Engineer: The target is a bacterial class II aldolase/adducin N-terminal domain-containing protein: MSLKNIDRKWIEDFIEISRRIPRRGLTFGGGGGNSLRIPNADRVLIKGWEVASEDLREQDIALVDLQGNALNEVKICLEGPLHLEVLKARKDIGAVIHAHPPYSTAFGNIRPSLTEGDLKNYPFLRQAVYSSYAEPGSDDLARFVSEPFRKDGVICVFMQDHGVTVVGPDIYTAYHRLDFLEGASKAFALTALLKETKTGRR

The starting nanobody, numbered sequentially, is: QVQLQESGGGLVQAGGSLRLSCAASGNIYRNIVMGWYRQAPGKEREFVAAITLDDIKVYADSVKGRFTISRDNAKNTVYLQMNSLKPEDTAVYYCASILSGYWGQGTQVTVSS

Predicted structure:
Amino acid sequence: MSLKNIDRKWIEDFIEISRRIPRRGLTFGGGGGNSLRIPNADRVLIKGWEVASEDLREQDIALVDLQGNALNEVKICLEGPLHLEVLKARKDIGAVIHAHPPYSTAFGNIRPSLTEGDLKNYPFLRQAVYSSYAEPGSDDLARFVSEPFRKDGVICVFMQDHGVTVVGPDIYTAYHRLDFLEGASKAFALTALLKETKTGRR
Amino acid sequence: QVQLQESGGGLVQAGGSLRLSCAASGNIYRNIVMGWYRQAPGKEREFVAAITLDDIKVYADSVKGRFTISRDNAKNTVYLQMNSLKPEDTAVYYCASILSGYWGQGTQVTVSS
Repeated sequence: MSLKNIDRKWIEDFIEISRRIPRRGLTFGGGGGNSLRIPNADRVLIKGWEVASEDLREQDIALVDLQGNALNEVKICLEGPLHLEVLKARKDIGAVIHAHPPYSTAFGNIRPSLTEGDLKNYPFLRQAVYSSYAEPGSDDLARFVSEPFRKDGVICVFMQDHGVTVVGPDIYTAYHRLDFLEGASKAFALTALLKETKTGRR
Repeated sequence: QVQLQESGGGLVQAGGSLRLSCAASGNIYRNIVMGWYRQAPGKEREFVAAITLDDIKVYADSVKGRFTISRDNAKNTVYLQMNSLKPEDTAVYYCASILSGYWGQGTQVTVSS
């Protein structure tokens, strides 16, 4: 059951980011998860079944190949297939984070009209796309989310009525992109609210 | 789509209190910023108060210290507690899902002197 032959750095980084995400308020509840492709190996670390990210321990980490063949006894989380399809979508994707950040989830559901000034303030939005709703854990969800990532430069998918999926070449880059996305989505919402205090909205 | 239903309006004497409620439909993330507006006869609609999903609250100067906005996310419901009411608070009060652009039909509040 151990993660034998996996460099301790990868295991430690996986656990740290898994716990940091809910601690920083970047997900709602215990939902979501992360995955990490081990460089130069057909090995993926992925969150285990029915484990809250804030409680994740080494024994809660699933080890699989990119085809989803189990390499240890830990069952992959509900959205495990989504993670694997996203990792396979592009060679430069080394890590995937699925989360339920409140302001980014709301942004994706509302799909606000953006000015060129908004895009100057939040340039990451040029690299984000929307995906249609699908049942959590379904093959359709995995396909709807992974297909946009096949296009070079896409780093975020807003998942209708669900959450977000963010990618990076490594897990810290994916984490920092999630953190920036949530900060920017919150700033966007608060800016709109503060404009209401000056003029009243019709 | 979001539907909003206000309740709790009515007639009250100056100095009295009322509590307005607004029940919202739909996913809570479609209603991340909820608020209240009011319109008195012959006047333009004006902002009263707003609240975010994570409890950041903003008030018009005319109601600060007298009105309190709150929300119950489990019930997808927003409240406006109105204390120390004045005749100039008389208006139709509208609930709004501010970022998504949906409005309720309004509830009348009348404050008698």

All structures and binding effects here come from computation rather than measurement.

What do binder mutations R30H, I32L and L53R do together?

Analyst: In CDR1, R30 forms a salt bridge with target D161 and I32 rests against target Y103 and A106; L53 in CDR2 grazes target P102. The mutant is predicted to be strongly deleterious. No reliable pose emerges, and losing the salt bridge is only one possible cause.

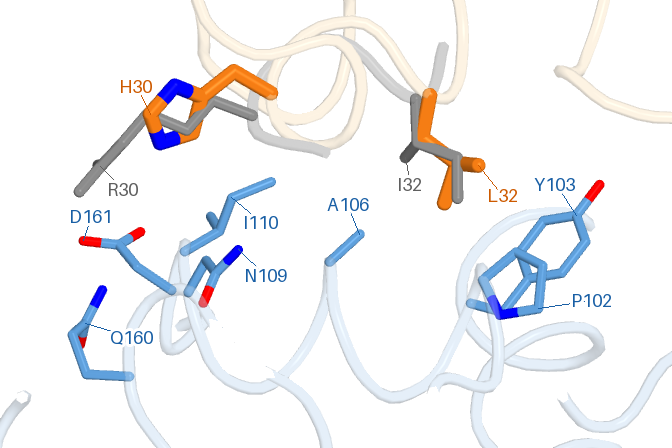
I32L and R30H near target Y103, A106 and D161, with old side chains gray, new ones orange and target residues blue. Each close-up shows one of several predicted models, with close polar atoms joined by dashes; only those that persist from model to model count as bonds in the text.

Engineer: What about Y29H, T52I and L53M?

Analyst: Binder Y29 lies against target P102, T105 and A106, T52 hydrogen-bonds to target Y103, and L53 skims P102. This combination is far inferior by the score. Its placement is uncertain; isoleucine's inability to keep the hydrogen bond may contribute.

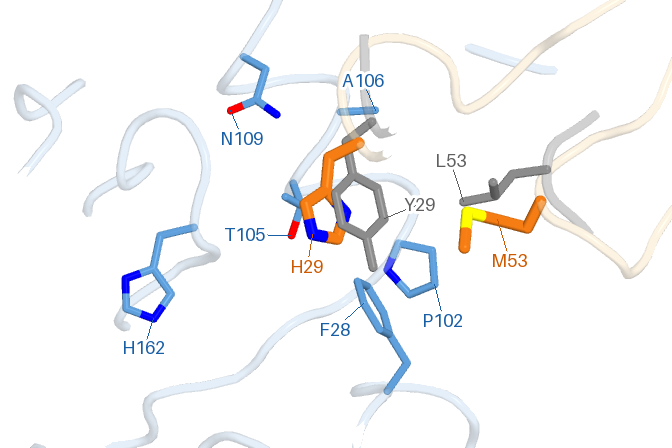
Y29H and L53M beside target P102, T105 and A106.

Engineer: And Y29F, R30I and T52W?

Analyst: The original residues contact the target's P102 patch, D161 and Y103, respectively. Replacing them is expected to reduce affinity sharply. There is no dependable pose, though lost polar bonds or tryptophan's bulk could be responsible.

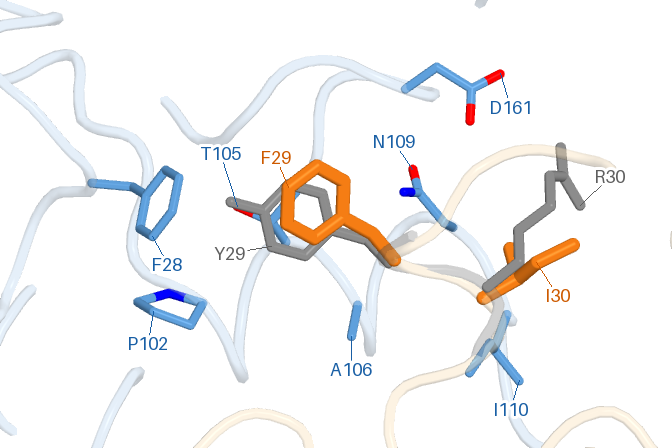
Y29F and R30I overlaid on the earlier pose, near target P102 and D161.

Engineer: How do A50L, D54Q and L99Q fare?

Analyst: Binder A50 brushes target L193, and L99 in CDR3 touches target A189. D54 leans on target Y103, hydrogen-bonds to it and pairs with target K186. By the score, the mutant is far inferior. It cannot be placed confidently, perhaps partly because glutamine lacks the charge that complements K186.

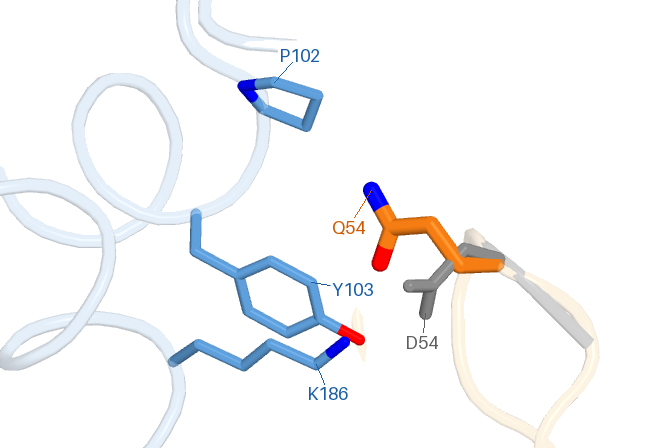
D54Q overlaid on the earlier pose, near target Y103 and K186.

Engineer: What happens with Y29I, I32F and D54F?

Analyst: All three original residues contact the target helix spanning P102 to A106, and D54 also reaches target K186. The set is predicted to be severely deleterious. No clear binding mode remains; the added rings might crowd that helix, but the mutations cannot be separated.

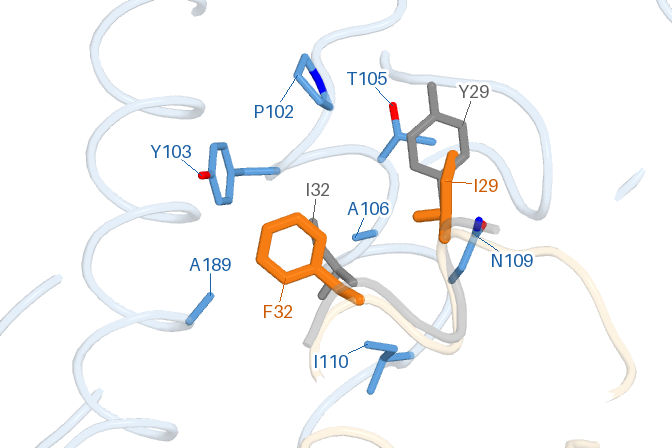
Y29I and I32F with target P102, Y103 and A106.

Engineer: What about Y29G alone?

Analyst: This removes the ring covering target P102, T105 and A106, and is expected to reduce affinity. The pose becomes uncertain. Glycine offers no replacement side-chain contact and may loosen the loop.

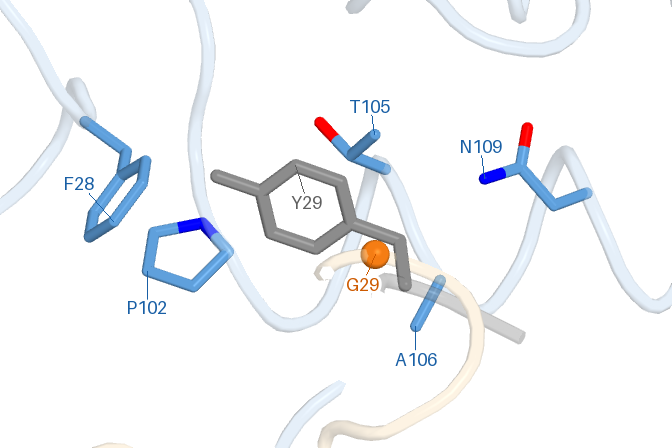
Y29G beside target P102, T105 and A106.

Engineer: And L53I?

Analyst: The binder's leucine only grazes target P102. Isoleucine is superior by the score, so this mutant replaces the starting design as the running best. It touches P102 just as lightly, and binder V58 loses contact with target L193, so the contacts do not explain the gain.

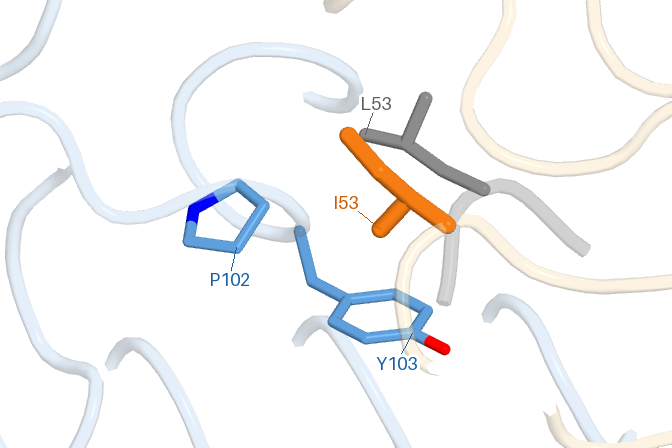
L53I near target P102 and Y103.

Engineer: What does L99K do on that background?

Analyst: Binder L99 sits against target A189. Lysine here is predicted to be strongly deleterious. Without a trustworthy pose, the cause is unclear; this design may not hold the new charge near a partner.

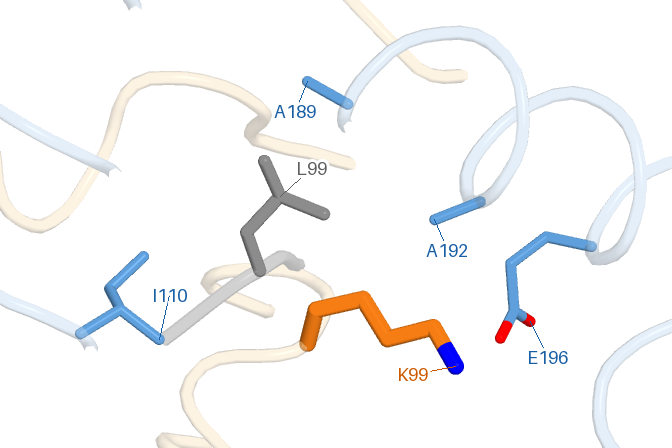
L99K with target I110, A189 and E196.

Engineer: How about D54F by itself?

Analyst: The binder's aspartate engages target Y103 and K186. Its replacement is expected to reduce affinity greatly. No convincing pose results, plausibly because phenylalanine can supply neither the hydrogen bond nor the salt bridge.

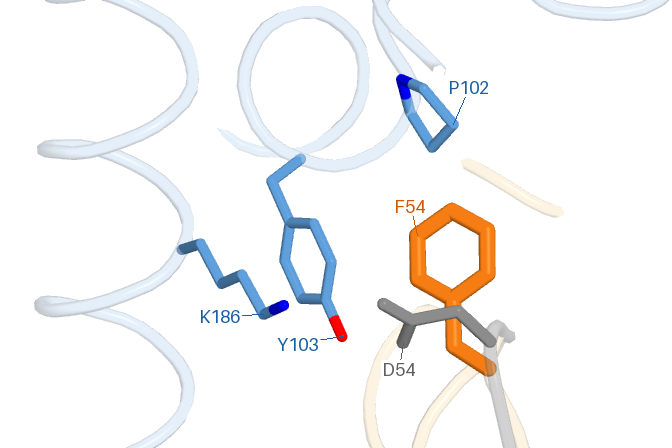
D54F beside target Y103 and K186.

Engineer: What comes of I28P, Y29S and R30Y in CDR1?

Analyst: Binder I28 has no stable contact. In the running best, Y29 covers target F28, P102 and T105, while R30 touches target N109 and pairs with D161. The trio is predicted to be beneficial and is carried forward. S29 hydrogen-bonds to target N109, and Y30 lies against N109 and I110 while hydrogen-bonding to target Q160 and D161. Binder N27 also gains a hydrogen bond to D161, and I53 meets target Y103. Hydroxyl groups seem to suit this polar patch, though the credit belongs to the combination.

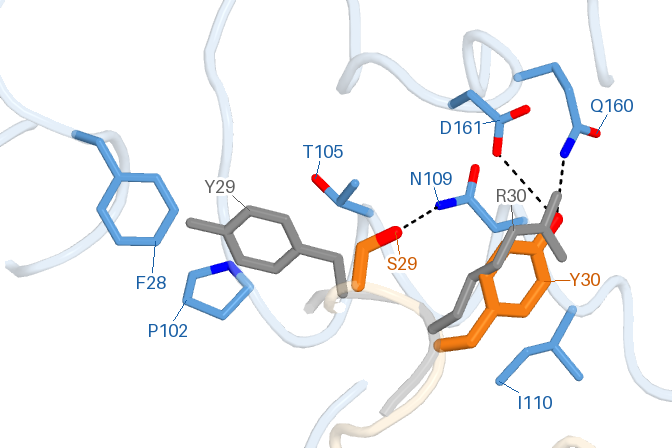
R30Y and Y29S among target N109, I110, Q160 and D161.

Engineer: And Y30M, V33T and T52S?

Analyst: Binder Y30 holds that polar patch, V33 contacts target L193, and T52 now only skims target Y103, L190 and L193. The mutant is far inferior by the score. Its pose is unresolved; losing the tyrosine hydroxyl or putting polar threonine against leucine could each matter.

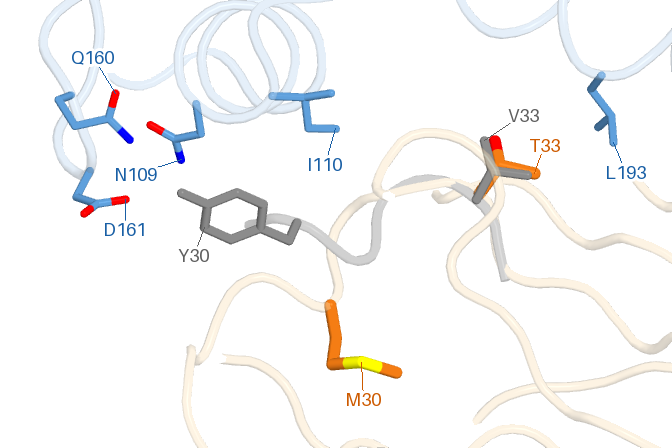
Y30M and V33T overlaid on the earlier pose, near target Q160, D161 and L193.

Engineer: What does L99K do with the present CDR1?

Analyst: Binder L99 still rests on target A189. This time the mutation is expected to enhance affinity, and it joins the running best. K99 lies along target I110 and forms a salt bridge with target E196. Binder Y30 shifts its packing from I110 to D161, N27 bonds to D161's backbone instead, I32 gains target F28, and I53 leaves Y103. The remodelled CDR1 probably lets lysine reach its acidic partner, so the same mutation can have opposite effects in different backgrounds.

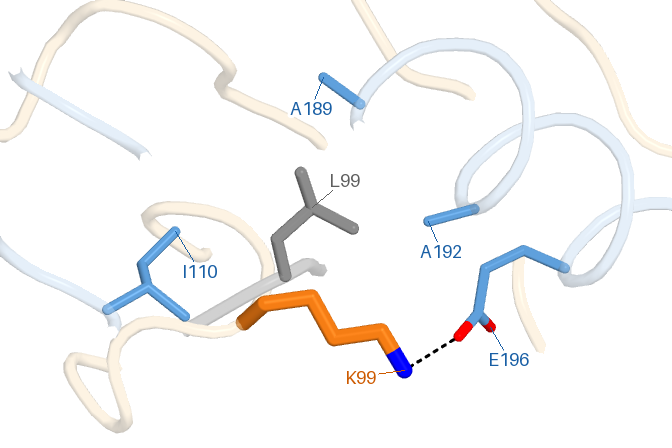
L99K with target I110, A189 and E196.

Engineer: What about restoring tyrosine with S29Y?

Analyst: Binder S29 hydrogen-bonds to target N109, including a backbone bond. The reversion is predicted to be highly deleterious. Tyrosine contacts target F28, H100, P102 and T105 and bonds to H100's backbone, while binder S100 gains target I110. However, binder N27 loses its bond to D161, and Y30 loses its Q160 bond and D161 packing. The ring apparently gains its contacts at the expense of a more valuable network.

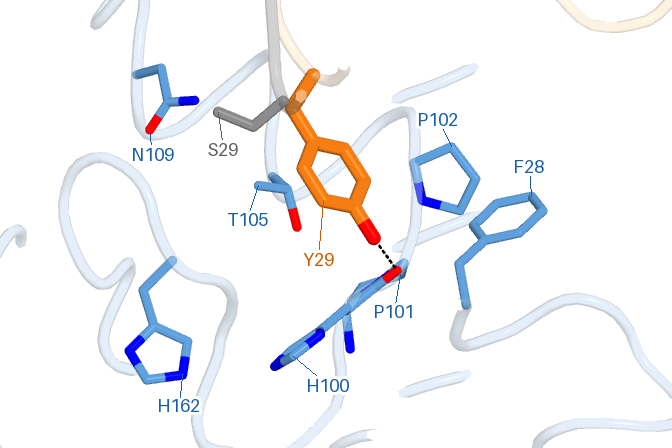
S29Y among target F28, H100, P102 and N109.

Engineer: And Y59H?

Analyst: Y59 in CDR2 hardly reaches target T197. The mutation is predicted to be neutral and is not kept. Histidine is equally peripheral, which probably explains the tolerance, although binder I32 loses contact with target Y103.

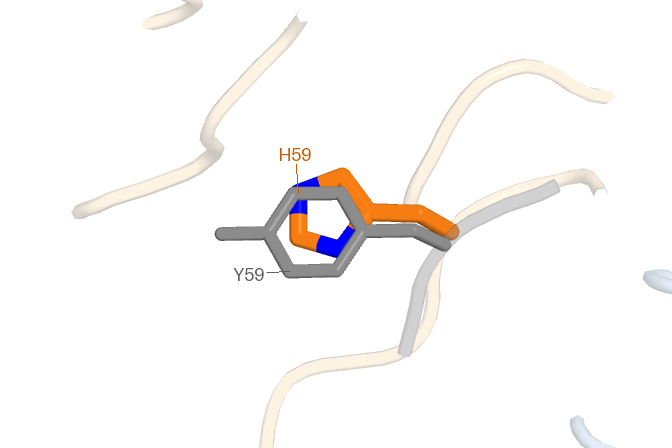
Y59H, with no target residue close enough to be drawn.

Engineer: How do P28M, I32V and V58F fare?

Analyst: Binder P28 brushes target F28, I32 contacts target F28, P102, Y103 and A106, and V58 touches target L193. The mutant is superior by the score and becomes the running best. M28 has no steady partner, V32 keeps all but F28, and binder I53 picks up F28 and Y103. F58 spreads across target L190, L193, L194 and T197. Fuller coverage of that leucine-rich surface is a plausible reason, but V58F is not tested alone.

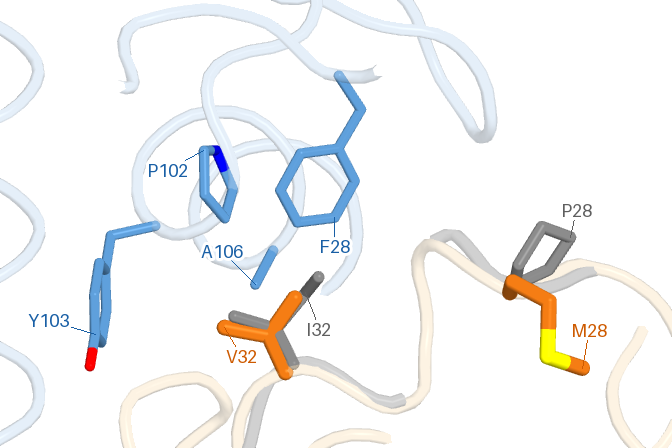
I32V and P28M near target F28, P102, Y103 and A106.

Engineer: What does Y30R do?

Analyst: Binder Y30 rests against target N109 and D161 and hydrogen-bonds to Q160 and D161. Returning to arginine is expected to reduce affinity substantially. No reliable pose remains, suggesting that a flexible positive side chain cannot replace the rigid ring and its hydroxyl.

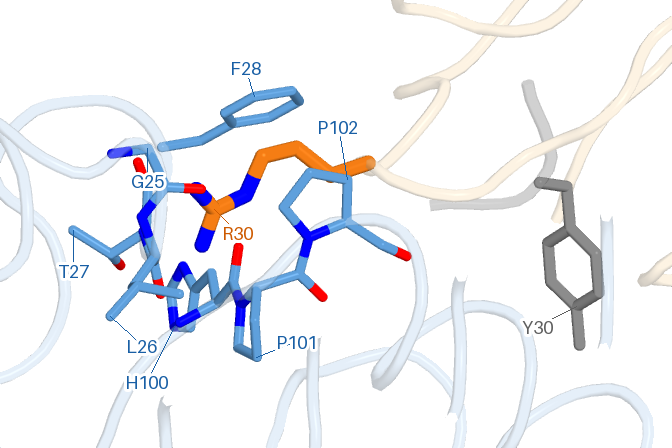
Y30R overlaid on the earlier pose, with target F28, H100 and P102.

Engineer: And D54W, I56Y and K99R?

Analyst: Binder D54 engages target Y103 and K186, I56 touches target L190, and K99 meets target I110 and E196. Together the mutations are predicted to be strongly deleterious. The pose is uncertain. Losing the aspartate fits the D54F result, though the other mutations may contribute.

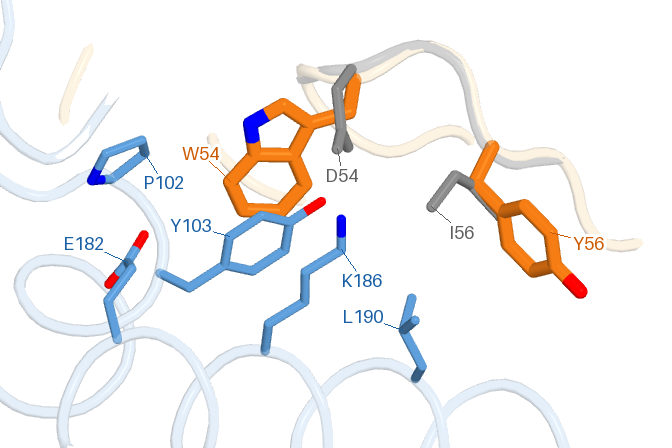
D54W and I56Y overlaid on the earlier pose, near target Y103, K186 and L190.

Engineer: What about Y30R, K99I and S100T?

Analyst: Binder Y30 bonds to target Q160 and D161, K99 pairs with target E196 beside I110, and S100 grazes I110. By the score, this mutant is far inferior. R30 forms a salt bridge with D161, and I99 and T100 both contact I110. But the E196 bridge disappears, as do binder N27's bond to D161, S29's bond to target N109 and A50's contact with target L193. Those losses probably outweigh the gains.

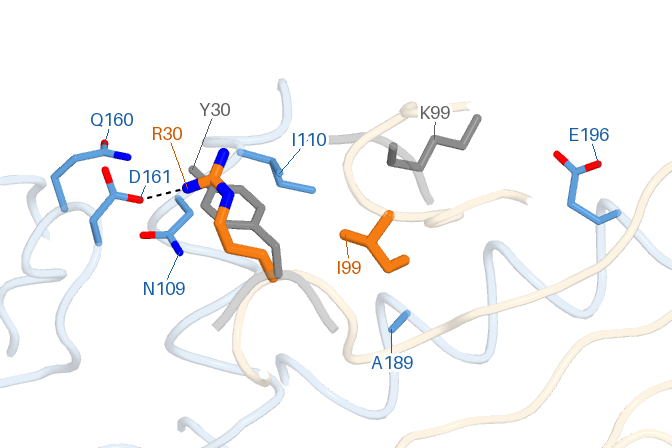
Y30R and K99I among target I110, D161 and E196.

Engineer: Which design is best overall?

Analyst: It carries I28M, Y29S, R30Y, I32V, L53I, V58F and L99K. It is far superior to the start by the score, with a confidently predicted interface: QVQLQESGGGLVQAGGSLRLSCAASGNMSYNVVMGWYRQAPGKEREFVAAITIDDIKFYADSVKGRFTISRDNAKNTVYLQMNSLKPEDTAVYYCASIKSGYWGQGTQVTVSS

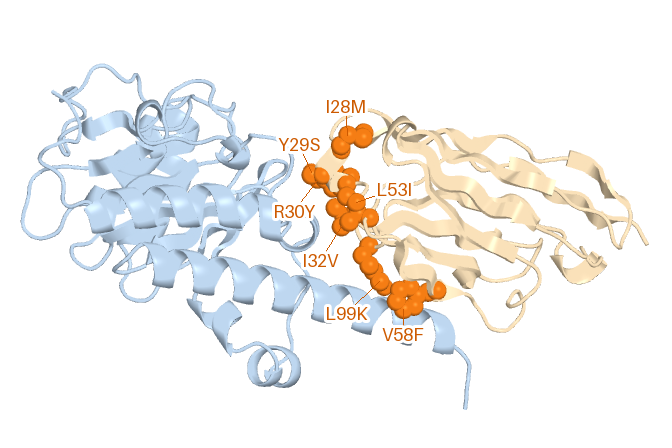
The final complex, with the target pale blue, the binder pale orange and side chains that differ from the start as orange spheres.

Engineer: What does this target want from a binder?

Analyst: The predictions favor a CDR1 hydrogen-bond network, with N27, a small polar S29 and an aromatic Y30 facing target N109, Q160 and D161. They also favor complementary charges: aspartate at 54 for target K186 and Y103, and, once that CDR1 is present, lysine at 99 for target E196. Binder T52 and framework Y37 add hydrogen bonds to Y103 and E196, respectively.

Nonpolar side chains cover the rest. Binder V32 and I53 sit around target P102 and Y103, while V33, F47, A50, I56, F58 and I98 line the target helix from L190 to T197. Binder positions 28 and 59 make little contact.

The predictions argue against replacing binder Y30 or D54, returning tyrosine to position 29 in the remodelled loop, or trading polar bonds for extra packing.